# Side-chain substitutions in a minibinder for an ABM domain-containing protein

The target is an ABM domain-containing protein from Sphingomonadaceae.

Target sequence: MSGVKVTFTLKLKPEAIDGFCGALPEMIKETAKRPGFQDLQIVRHGTEPMVIFIETWDTEQAYHDYIAWRTERGEMDGMAAVLAGPPQLDFWPILVASAG

Starting binder sequence: MVDVKRLYDMSDEELWEELRKYSLEELKEIVISLGELAKNDERARKGLFNVLRVLLDNDVGIALQLAFFVFDEGDKELKEIVREFFREYIRENQ

Folding the sequences together gives this model.
């Protein structure tokens, strides 16, 4: 409905991609409880060791508060250990919504 | 009950062969036990670093699941040990 679309793009070390993907359910089990969360899909690239978190949040600030919460818990350090480079974060105002 | 002190003197190869035998739940117990001992024993702190490093080098999925278990449910000292482990690991592997 309303909100902001977020894409959080990760390049993983090639040797880490399968293990990282296997750990995703545990890593995200608390995300839906965060203030302002609407939905999350995680997609894996067909040939590159890349994952994108595709999310919808009430506001950009809600997403920033969520990331701050994960950072204070140390989770970003754990994820950084298996990345091949810095993650890419993008916010997309919703241009057209096709609903049922 | 795993006697975690026996892990202190294992080589990386011995440690992996030992750790790969345990279930995730047993590995959680090992991590908690080492964290408790690490409050007063640097050998336990070093042992915990070695466990995390060996797991991360050989099974990223299990290592991350253990780390996120600690971030969710570990006490303050255990969480800080795991944070410091990741910071050192990143420095040494960058």
């Amino acid at each position: 409905m309303s909100g902001v679309k977020v894409t959080f793009t990760l390049k993983l070390k090639p040797e880490a991609i399968d293990g990282f993907c296997g750990a995703l359910p545990e890593m995200i089990k608390e995300t839906a409880k965060r203030p302002g969360f609407q939905d999350l899909q995680i997609v894996r690239h067909g040939t590159e060791p890349m994952v994108i978190f595709i999310e919808t949040w009430d506001t950009e600030q809600a997403y920033h508060d969520y990331i701050a919460w994960r950072t204070e818990r140390g989770e970003m350090d754990g994820m950084a250990a298996v990345l091949a480079g810095p993650p890419q974060l993008d916010f997309w105002p919703i241009l057209v919504a096709s609903a049922g | 009950m795993v006697d975690v002190k026996r892990l202190y003197d294992m080589s990386d190869e011995e440690l992996w062969e030992e750790l790969r035998k345990y279930s995730l739940e047993e590995l959680k117990e090992i991590v908690i036990s080492l964290g408790e001992l690490a409050k007063n024993d640097e050998r336990a702190r070093k042992g915990l670093f070695n466990v995390l490093r060996v797991l991360l080098d050989n099974d990223v999925g299990i290592a991350l699941q253990l780390a996120f278990f600690v971030f969710d449910e570990g006490d303050k000292e255990l969480k800080e040990i795991v944070r410091e482990f990741f910071r050192e690991y990143i420095r040494e592997n960058q």

Every structure and binding effect described here, however plausible, is a computed prediction rather than a measurement.

## Candidate 1: G61N and R83N

In the starting binder, the initial baseline, Gly61 grazes target Gly19 and Ala23. Binder Arg83 hydrogen-bonds to the backbone of target Glu72 and rests against Arg73 and Gly74. Would you expect G61N with R83N to help this binder engage the target?

Result: No, the pair should greatly hinder engagement, and no reliable bound structure emerges. Asparagine may be too short to replace Arg83, or may fit poorly at position 61; the two effects cannot be separated here.

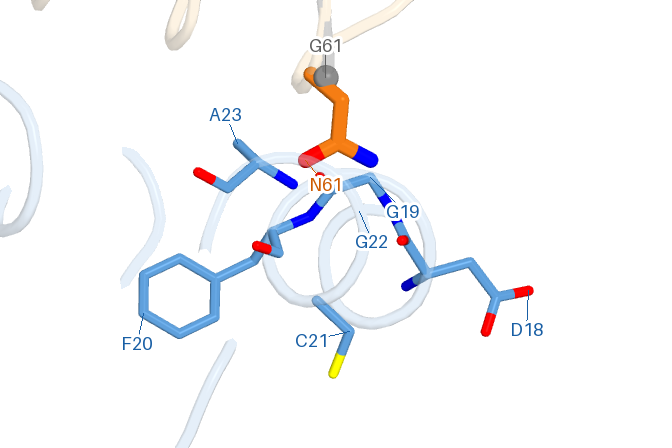
G61N near target Gly19, Gly22 and Ala23, overlaid on the baseline's pose, with the old side chain in gray, the new one in orange and target residues in blue. Each close-up shows one of several predicted models, with close polar atoms joined by dashes; the text goes by what most predictions agree on, which may be fewer bonds.

## Candidate 2: R83Y

This substitution changes only Arg83, on binder helix 6, which reaches target Glu72, Arg73 and Gly74. Would you keep the R83Y variant or drop it?

Result: Drop it; predicted binding suffers badly, and the model cannot place the binder with confidence. Tyrosine lacks arginine's flexible, positively charged arm, which probably suits both the backbone hydrogen bond and this acidic stretch of the target.

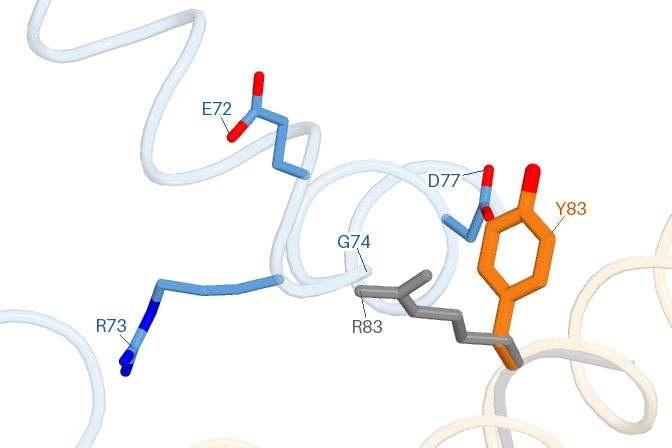
R83Y overlaid on the baseline's pose, beside target Glu72, Arg73, Gly74 and Asp77.

## Candidate 3: D41S and Q65I

Binder Asp41 lies in a loop with no lasting target contact, while Gln65, on helix 5, leans on target Ala23. Is D41S with Q65I bad news for binding?

Result: Yes, predicted binding falls sharply, and the docking becomes uncertain. Q65I is the likelier cause, since it puts a branched, nonpolar side chain near target Glu26, but an indirect effect of the loop substitution remains possible.

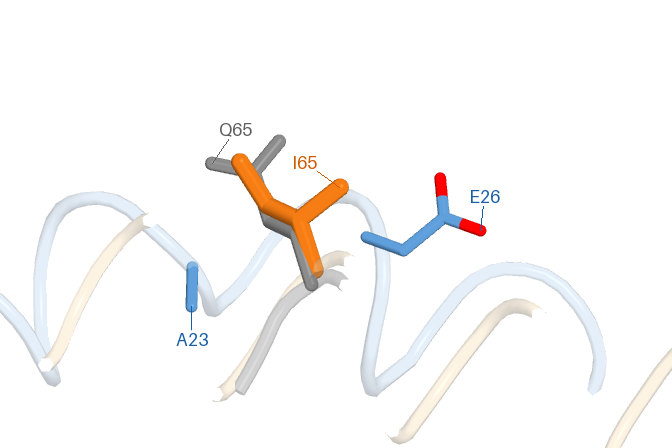
Q65I overlaid on the baseline's pose, near target Ala23 and Glu26.

## Candidate 4: G61W

Gly61, on binder helix 5, has no side chain and only brushes target Gly19 and Ala23. Would you expect G61W to help this binder engage the target?

Result: No, it should hinder engagement severely. No dependable complex is predicted. The binder and target helices pass close together here, and tryptophan's double ring probably needs more room than the gap offers.

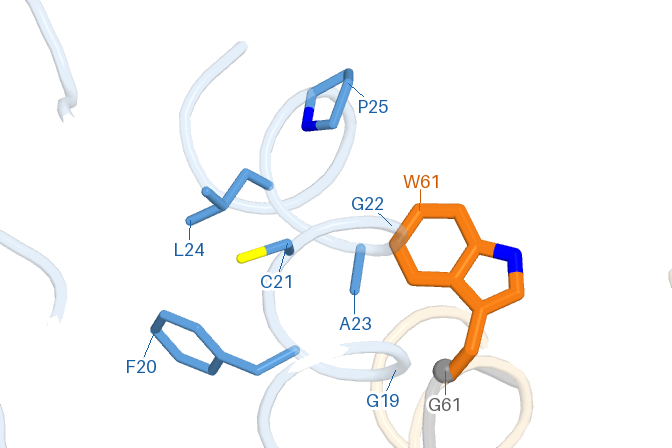
G61W overlaid on the baseline's pose, against the target segment from Gly19 to Pro25.

## Candidate 5: Y89Q

Tyr89, toward the end of binder helix 6, lies against target Ala81. Would you keep the Y89Q variant or drop it?

Result: Either way; predicted binding hardly shifts, so the baseline stays. Gln89 only skims Ala81, and binder Arg83 loses its packing against target Arg73. Meanwhile, binder Asn93 gains hydrogen bonds to target Lys13 and the Ala81 backbone. These gains may offset the losses, or the tyrosine ring may contribute little.

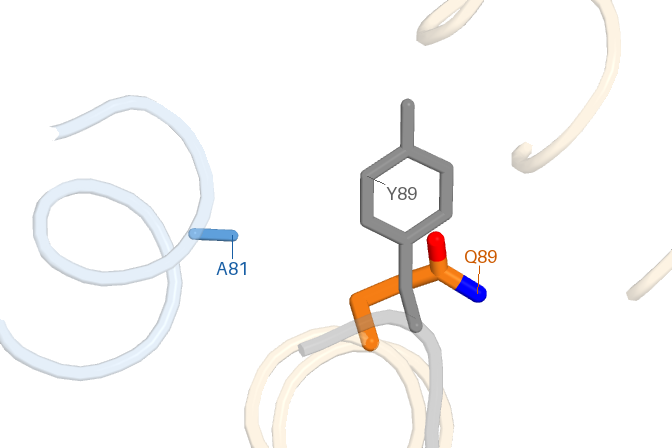
Y89Q beside target Ala81.

## Candidate 6: K79R and I90V

Binder Lys79 makes no persistent target contact, and Ile90 covers target Asp77, Ala80 and Ala81. Both sit on helix 6. Is K79R with I90V bad news for binding?

Result: No, good news: predicted binding rises, and this candidate becomes the baseline. Arg79 forms a salt bridge with target Glu72. The shorter Val90 keeps Ala80 and Ala81 but releases Asp77, which now forms a salt bridge with binder Arg83 as that arginine stops packing on target Arg73. Better charge pairing is a plausible explanation, though neither substitution can be credited alone.

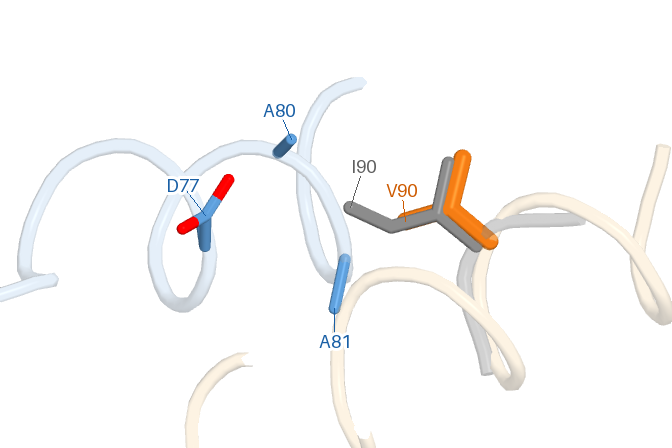
I90V facing target Asp77, Ala80 and Ala81.

## Candidate 7: D72A

Asp72, on binder helix 5, forms salt bridges with target Lys29 and Arg73 but also lies near the like-charged Glu26. Would you expect D72A to help this binder engage the target?

Result: No, it should weaken engagement greatly, and the binder finds no convincing position. Alanine removes the attraction along with the repulsion. The salt bridges, which tie the binder to separate target helices, appear to be worth much more than the nearby negative charge costs.

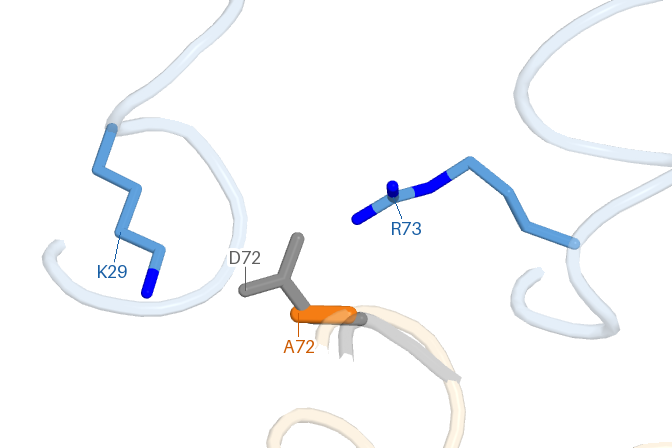
D72A overlaid on the baseline's pose, near target Lys29 and Arg73.

## Candidate 8: F71M

Phe71, on binder helix 5, lies across target Arg73, Gly74 and Glu75, where a short loop joins two helices. Would you keep the F71M variant or drop it?

Result: Drop it; predicted binding is far poorer. Met71 touches the same target residues, so the contacts alone do not explain the loss. A flat, rigid ring may cover the exposed backbone at Gly74 better than a flexible chain does.

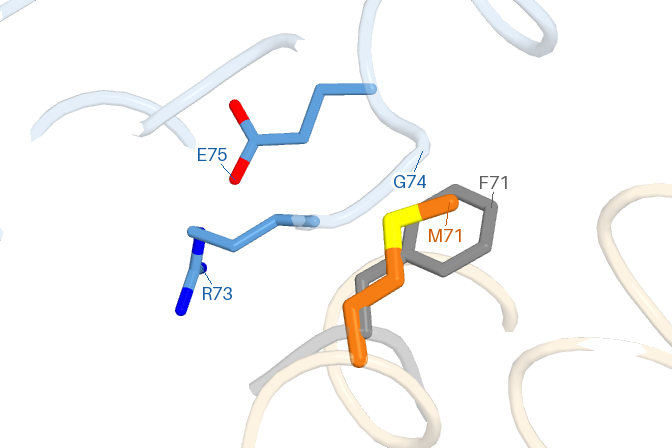
F71M against target Arg73, Gly74 and Glu75.

## Candidate 9: F71W

The baseline still has Phe71 resting on target Arg73, Gly74 and Glu75. Is F71W bad news for binding?

Result: No, predicted binding improves, and Trp71 joins Arg79 and Val90 in the baseline. It retains the old contacts, extends to target Gly78 and hydrogen-bonds to the backbone of Arg73. Binder Arg83 also settles against target Asp77. Glycines leave room for a broad ring, and tryptophan offers a ring NH that phenylalanine lacks, so both shape and hydrogen bonding probably help.

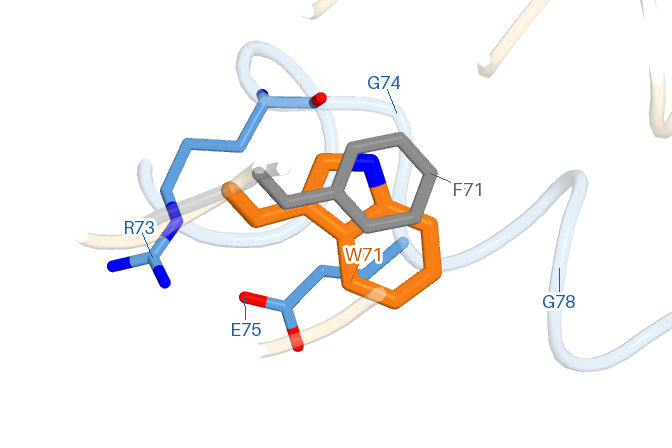
F71W against target Arg73, Gly74, Glu75 and Gly78.

## Candidate 10: L56R and Q65E

Leu56, on binder helix 4, lightly touches target Ala81, and binder Gln65 sits against target Ala23. Would you expect L56R with Q65E to help this binder engage the target?

Result: No, the pair should be a major hindrance, leaving no trustworthy binding arrangement. Glu65 could repel target Glu26, while Arg56 could bring an unpaired charge to a nonpolar spot or disturb the binder's own packing. Either or both may be responsible.

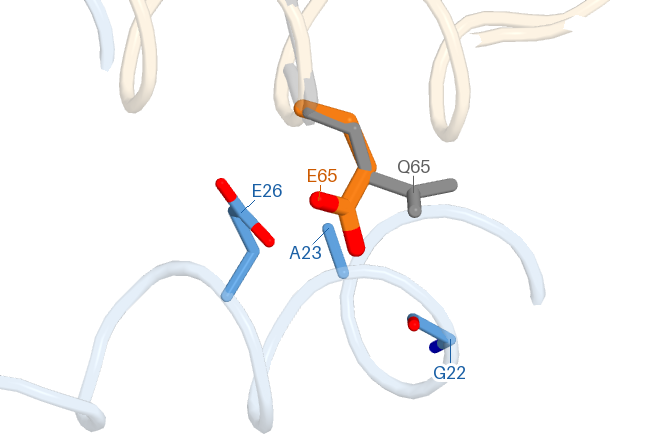
Q65E overlaid on the baseline's pose, near target Gly22, Ala23 and Glu26.

## Candidate 11: L64Y

Leu64, on binder helix 5, makes hydrophobic contact with target Phe20 and Ala23. Would you keep the L64Y variant or drop it?

Result: Drop it; predicted binding declines steeply, and the model no longer settles on a complex. Tyrosine is longer and stiffer than leucine and ends in a polar hydroxyl, so it probably fits poorly into this nonpolar space between target helices.

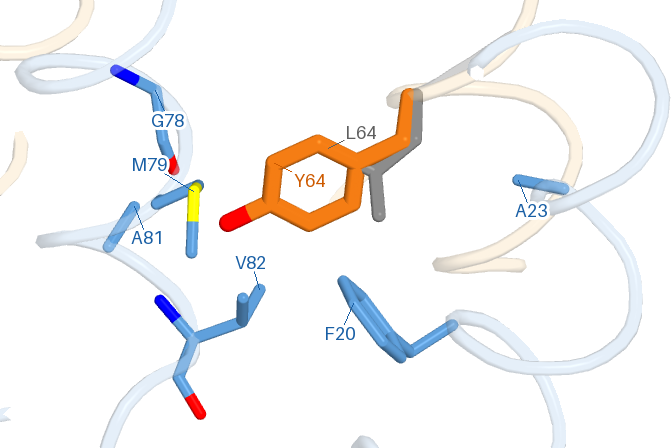
L64Y overlaid on the baseline's pose, among target Phe20, Ala23, Gly78, Met79, Ala81 and Val82.

## Candidate 12: G61T

Binder Gly61 still makes only glancing contact with target Gly19 and Ala23. Is G61T bad news for binding?

Result: No, good news: predicted binding strengthens, and Thr61 enters the baseline. It fits against target Gly19 and Gly22 and hydrogen-bonds to the Gly19 backbone. Binder Gln65 also gains packing and a hydrogen bond with target Glu26. Threonine seems compact enough to fill a gap that tryptophan would overcrowd. Asparagine is polar too, but its pairing with R83N leaves its own effect unknown.

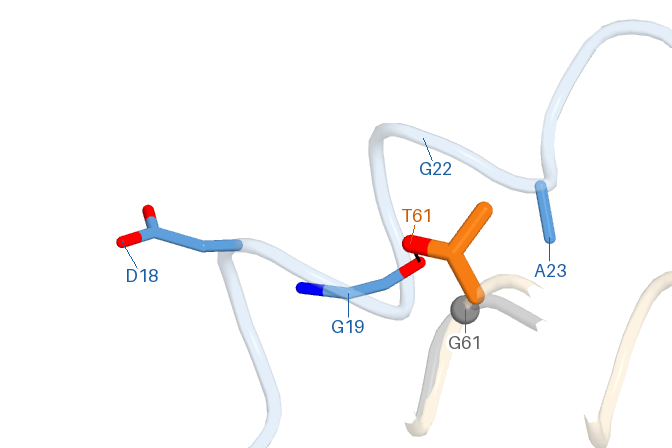
G61T beside target Asp18, Gly19, Gly22 and Ala23.

## Candidate 13: V60Y

Val60, on binder helix 5, nestles against target Ala16 and Gly19. Would you expect V60Y to help this binder engage the target?

Result: No, it should hinder engagement substantially, even though Tyr60 adds contacts with target Glu15 and Val82. Binder Leu64 trades target Ala23 for Val82, Gln65 loses its hydrogen bond to target Glu26, and Asp72 loses its salt bridge to target Lys29. Binder Lys28 now pairs with Glu26 but also approaches the like-charged Lys29. The bulky ring probably shifts the whole helix, trading well-placed contacts for poorer ones.

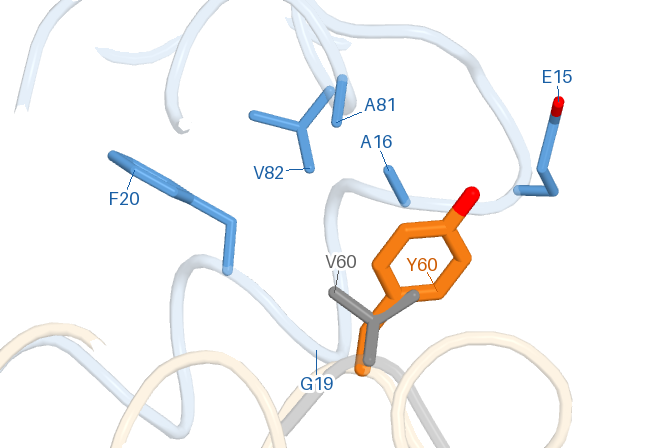
V60Y near target Glu15, Ala16, Gly19 and Val82.

## Candidate 14: D72A and R83W

Binder Asp72 pairs with target Lys29 and Arg73, close to the like-charged Glu30. Binder Arg83 hydrogen-bonds to the target Glu72 backbone and both packs and forms a salt bridge with Asp77. Would you keep the variant with D72A and R83W or drop it?

Result: Drop it; predicted binding is much weaker, with no credible docked structure. Neither new side chain can form a salt bridge. D72A alone is already very damaging in an earlier baseline, so the effect of Trp83 is unclear.

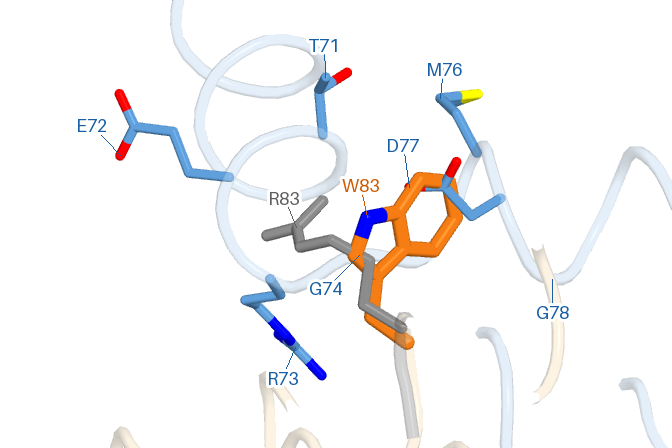
R83W overlaid on the baseline's pose, beside target Glu72, Arg73, Gly74 and Asp77.

## Candidate 15: W71F

Binder Trp71 hydrogen-bonds with target Arg73 and spreads over Arg73, Gly74, Glu75 and Gly78. Is returning to phenylalanine with W71F bad news for binding?

Result: Yes, predicted binding suffers heavily. Phe71 keeps only Gly74 and Glu75, and the hydrogen bonding to Arg73 disappears. Binder Gln65 loses its hydrogen bond to target Glu26, and Phe68 its packing there. Binder Arg83 moves its packing from target Asp77 to Gly74, and Asp72 nears the like-charged target Glu75. Tryptophan thus appears to help position its neighbors as well.

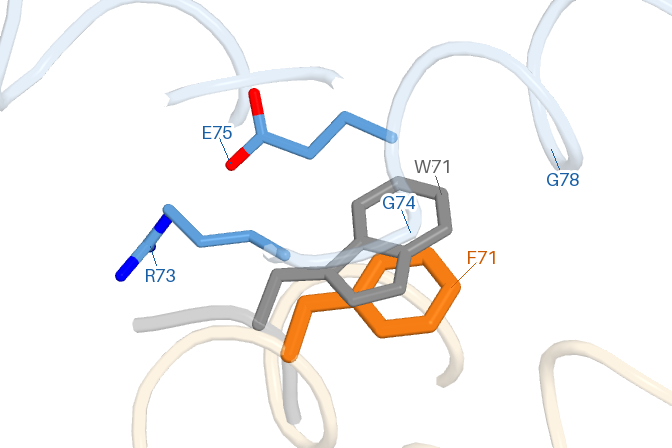
W71F against target Arg73, Gly74, Glu75 and Gly78.

## Candidate 16: L64V

Binder Leu64 remains in contact with target Phe20 and Ala23. Would you expect L64V to help this binder engage the target?

Result: No, it should impair engagement considerably. Val64 touches Ala23 and Met27 but no longer reaches Phe20. Binder Thr61 gains contact with Ala23, while Gln65 loses its hydrogen bond to target Glu26. Together with L64Y, this suggests a site that needs leucine's size and shape, with valine too short and tyrosine too large.

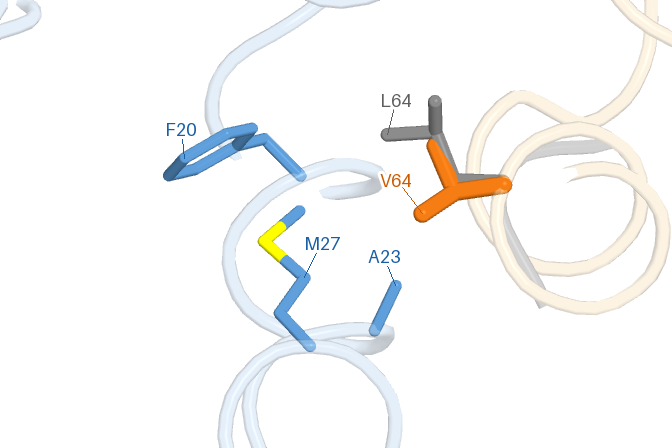
L64V near target Phe20, Ala23 and Met27.

## Candidate 17: F86Y

Phe86, on binder helix 6, lies along target Asp77, Gly78 and Ala81. Would you keep the F86Y variant or drop it?

Result: Either way; predicted binding is about the same, and the baseline retains Phe86. Tyr86 touches the same residues without adding a hydrogen bond to the target. The ring probably does the work, with the hydroxyl merely tolerated.

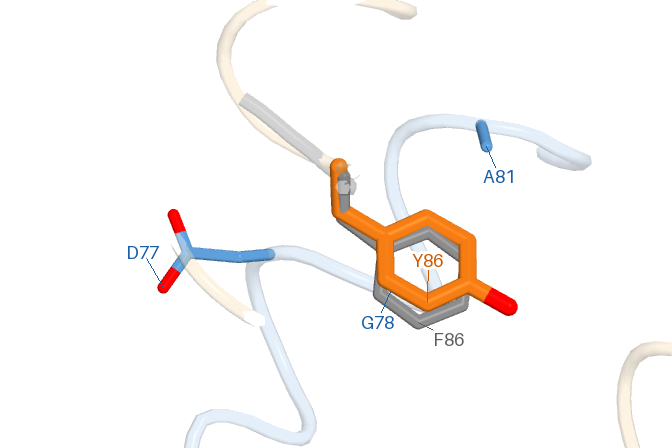
F86Y along target Asp77, Gly78 and Ala81.

## What this target wants from a binder

The best design is candidate 12, which carries G61T, F71W, K79R and I90V. Its interface is modelled with confidence, and its predicted binding is far better than the starting binder's.

Final binder sequence: MVDVKRLYDMSDEELWEELRKYSLEELKEIVISLGELAKNDERARKGLFNVLRVLLDNDVTIALQLAFFVWDEGDKELREIVREFFREYVRENQ

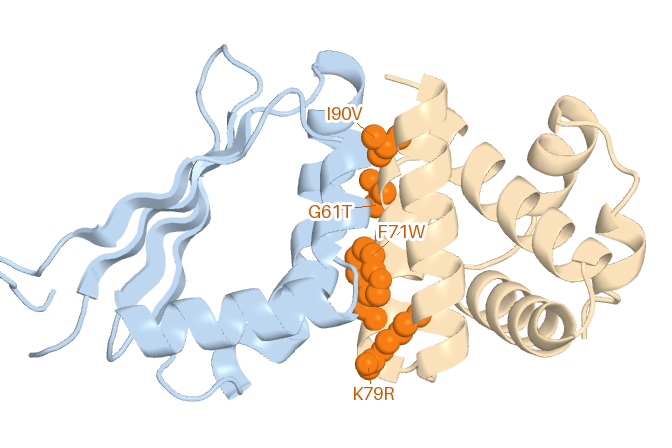
The whole final complex, with the target in pale blue, the binder in pale orange and side chains that differ from the start as orange spheres.

Binder helices 5 and 6 carry the interface. Along helix 5, the predictions favor compact side chains opposite target Ala16, Gly19 and Gly22: valine at 60 and hydrogen-bonding threonine at 61. They favor leucine at 64 to reach target Phe20, tryptophan at 71 to cover the Gly74 loop and bond to the Arg73 backbone, and aspartate at 72 to pair with Lys29 and Arg73. Binder Gln65 bonds to target Glu26, though it is never varied alone, and the untested Phe68 covers target Glu26, Met27 and Glu75.

On helix 6, the predictions favor arginine at 83, which joins the untested Arg87 in pairing with target Asp77. Either phenylalanine or tyrosine serves at 86, and position 89 tolerates glutamine. Arg79 and Val90 are supported only as a pair, and Arg79's salt bridge is not among the final model's main contacts.

The predictions argue against bulky aromatics at 60, 61 and 64, a shorter side chain at 64, methionine or phenylalanine in place of Trp71, and removal of the charge at 72 or 83.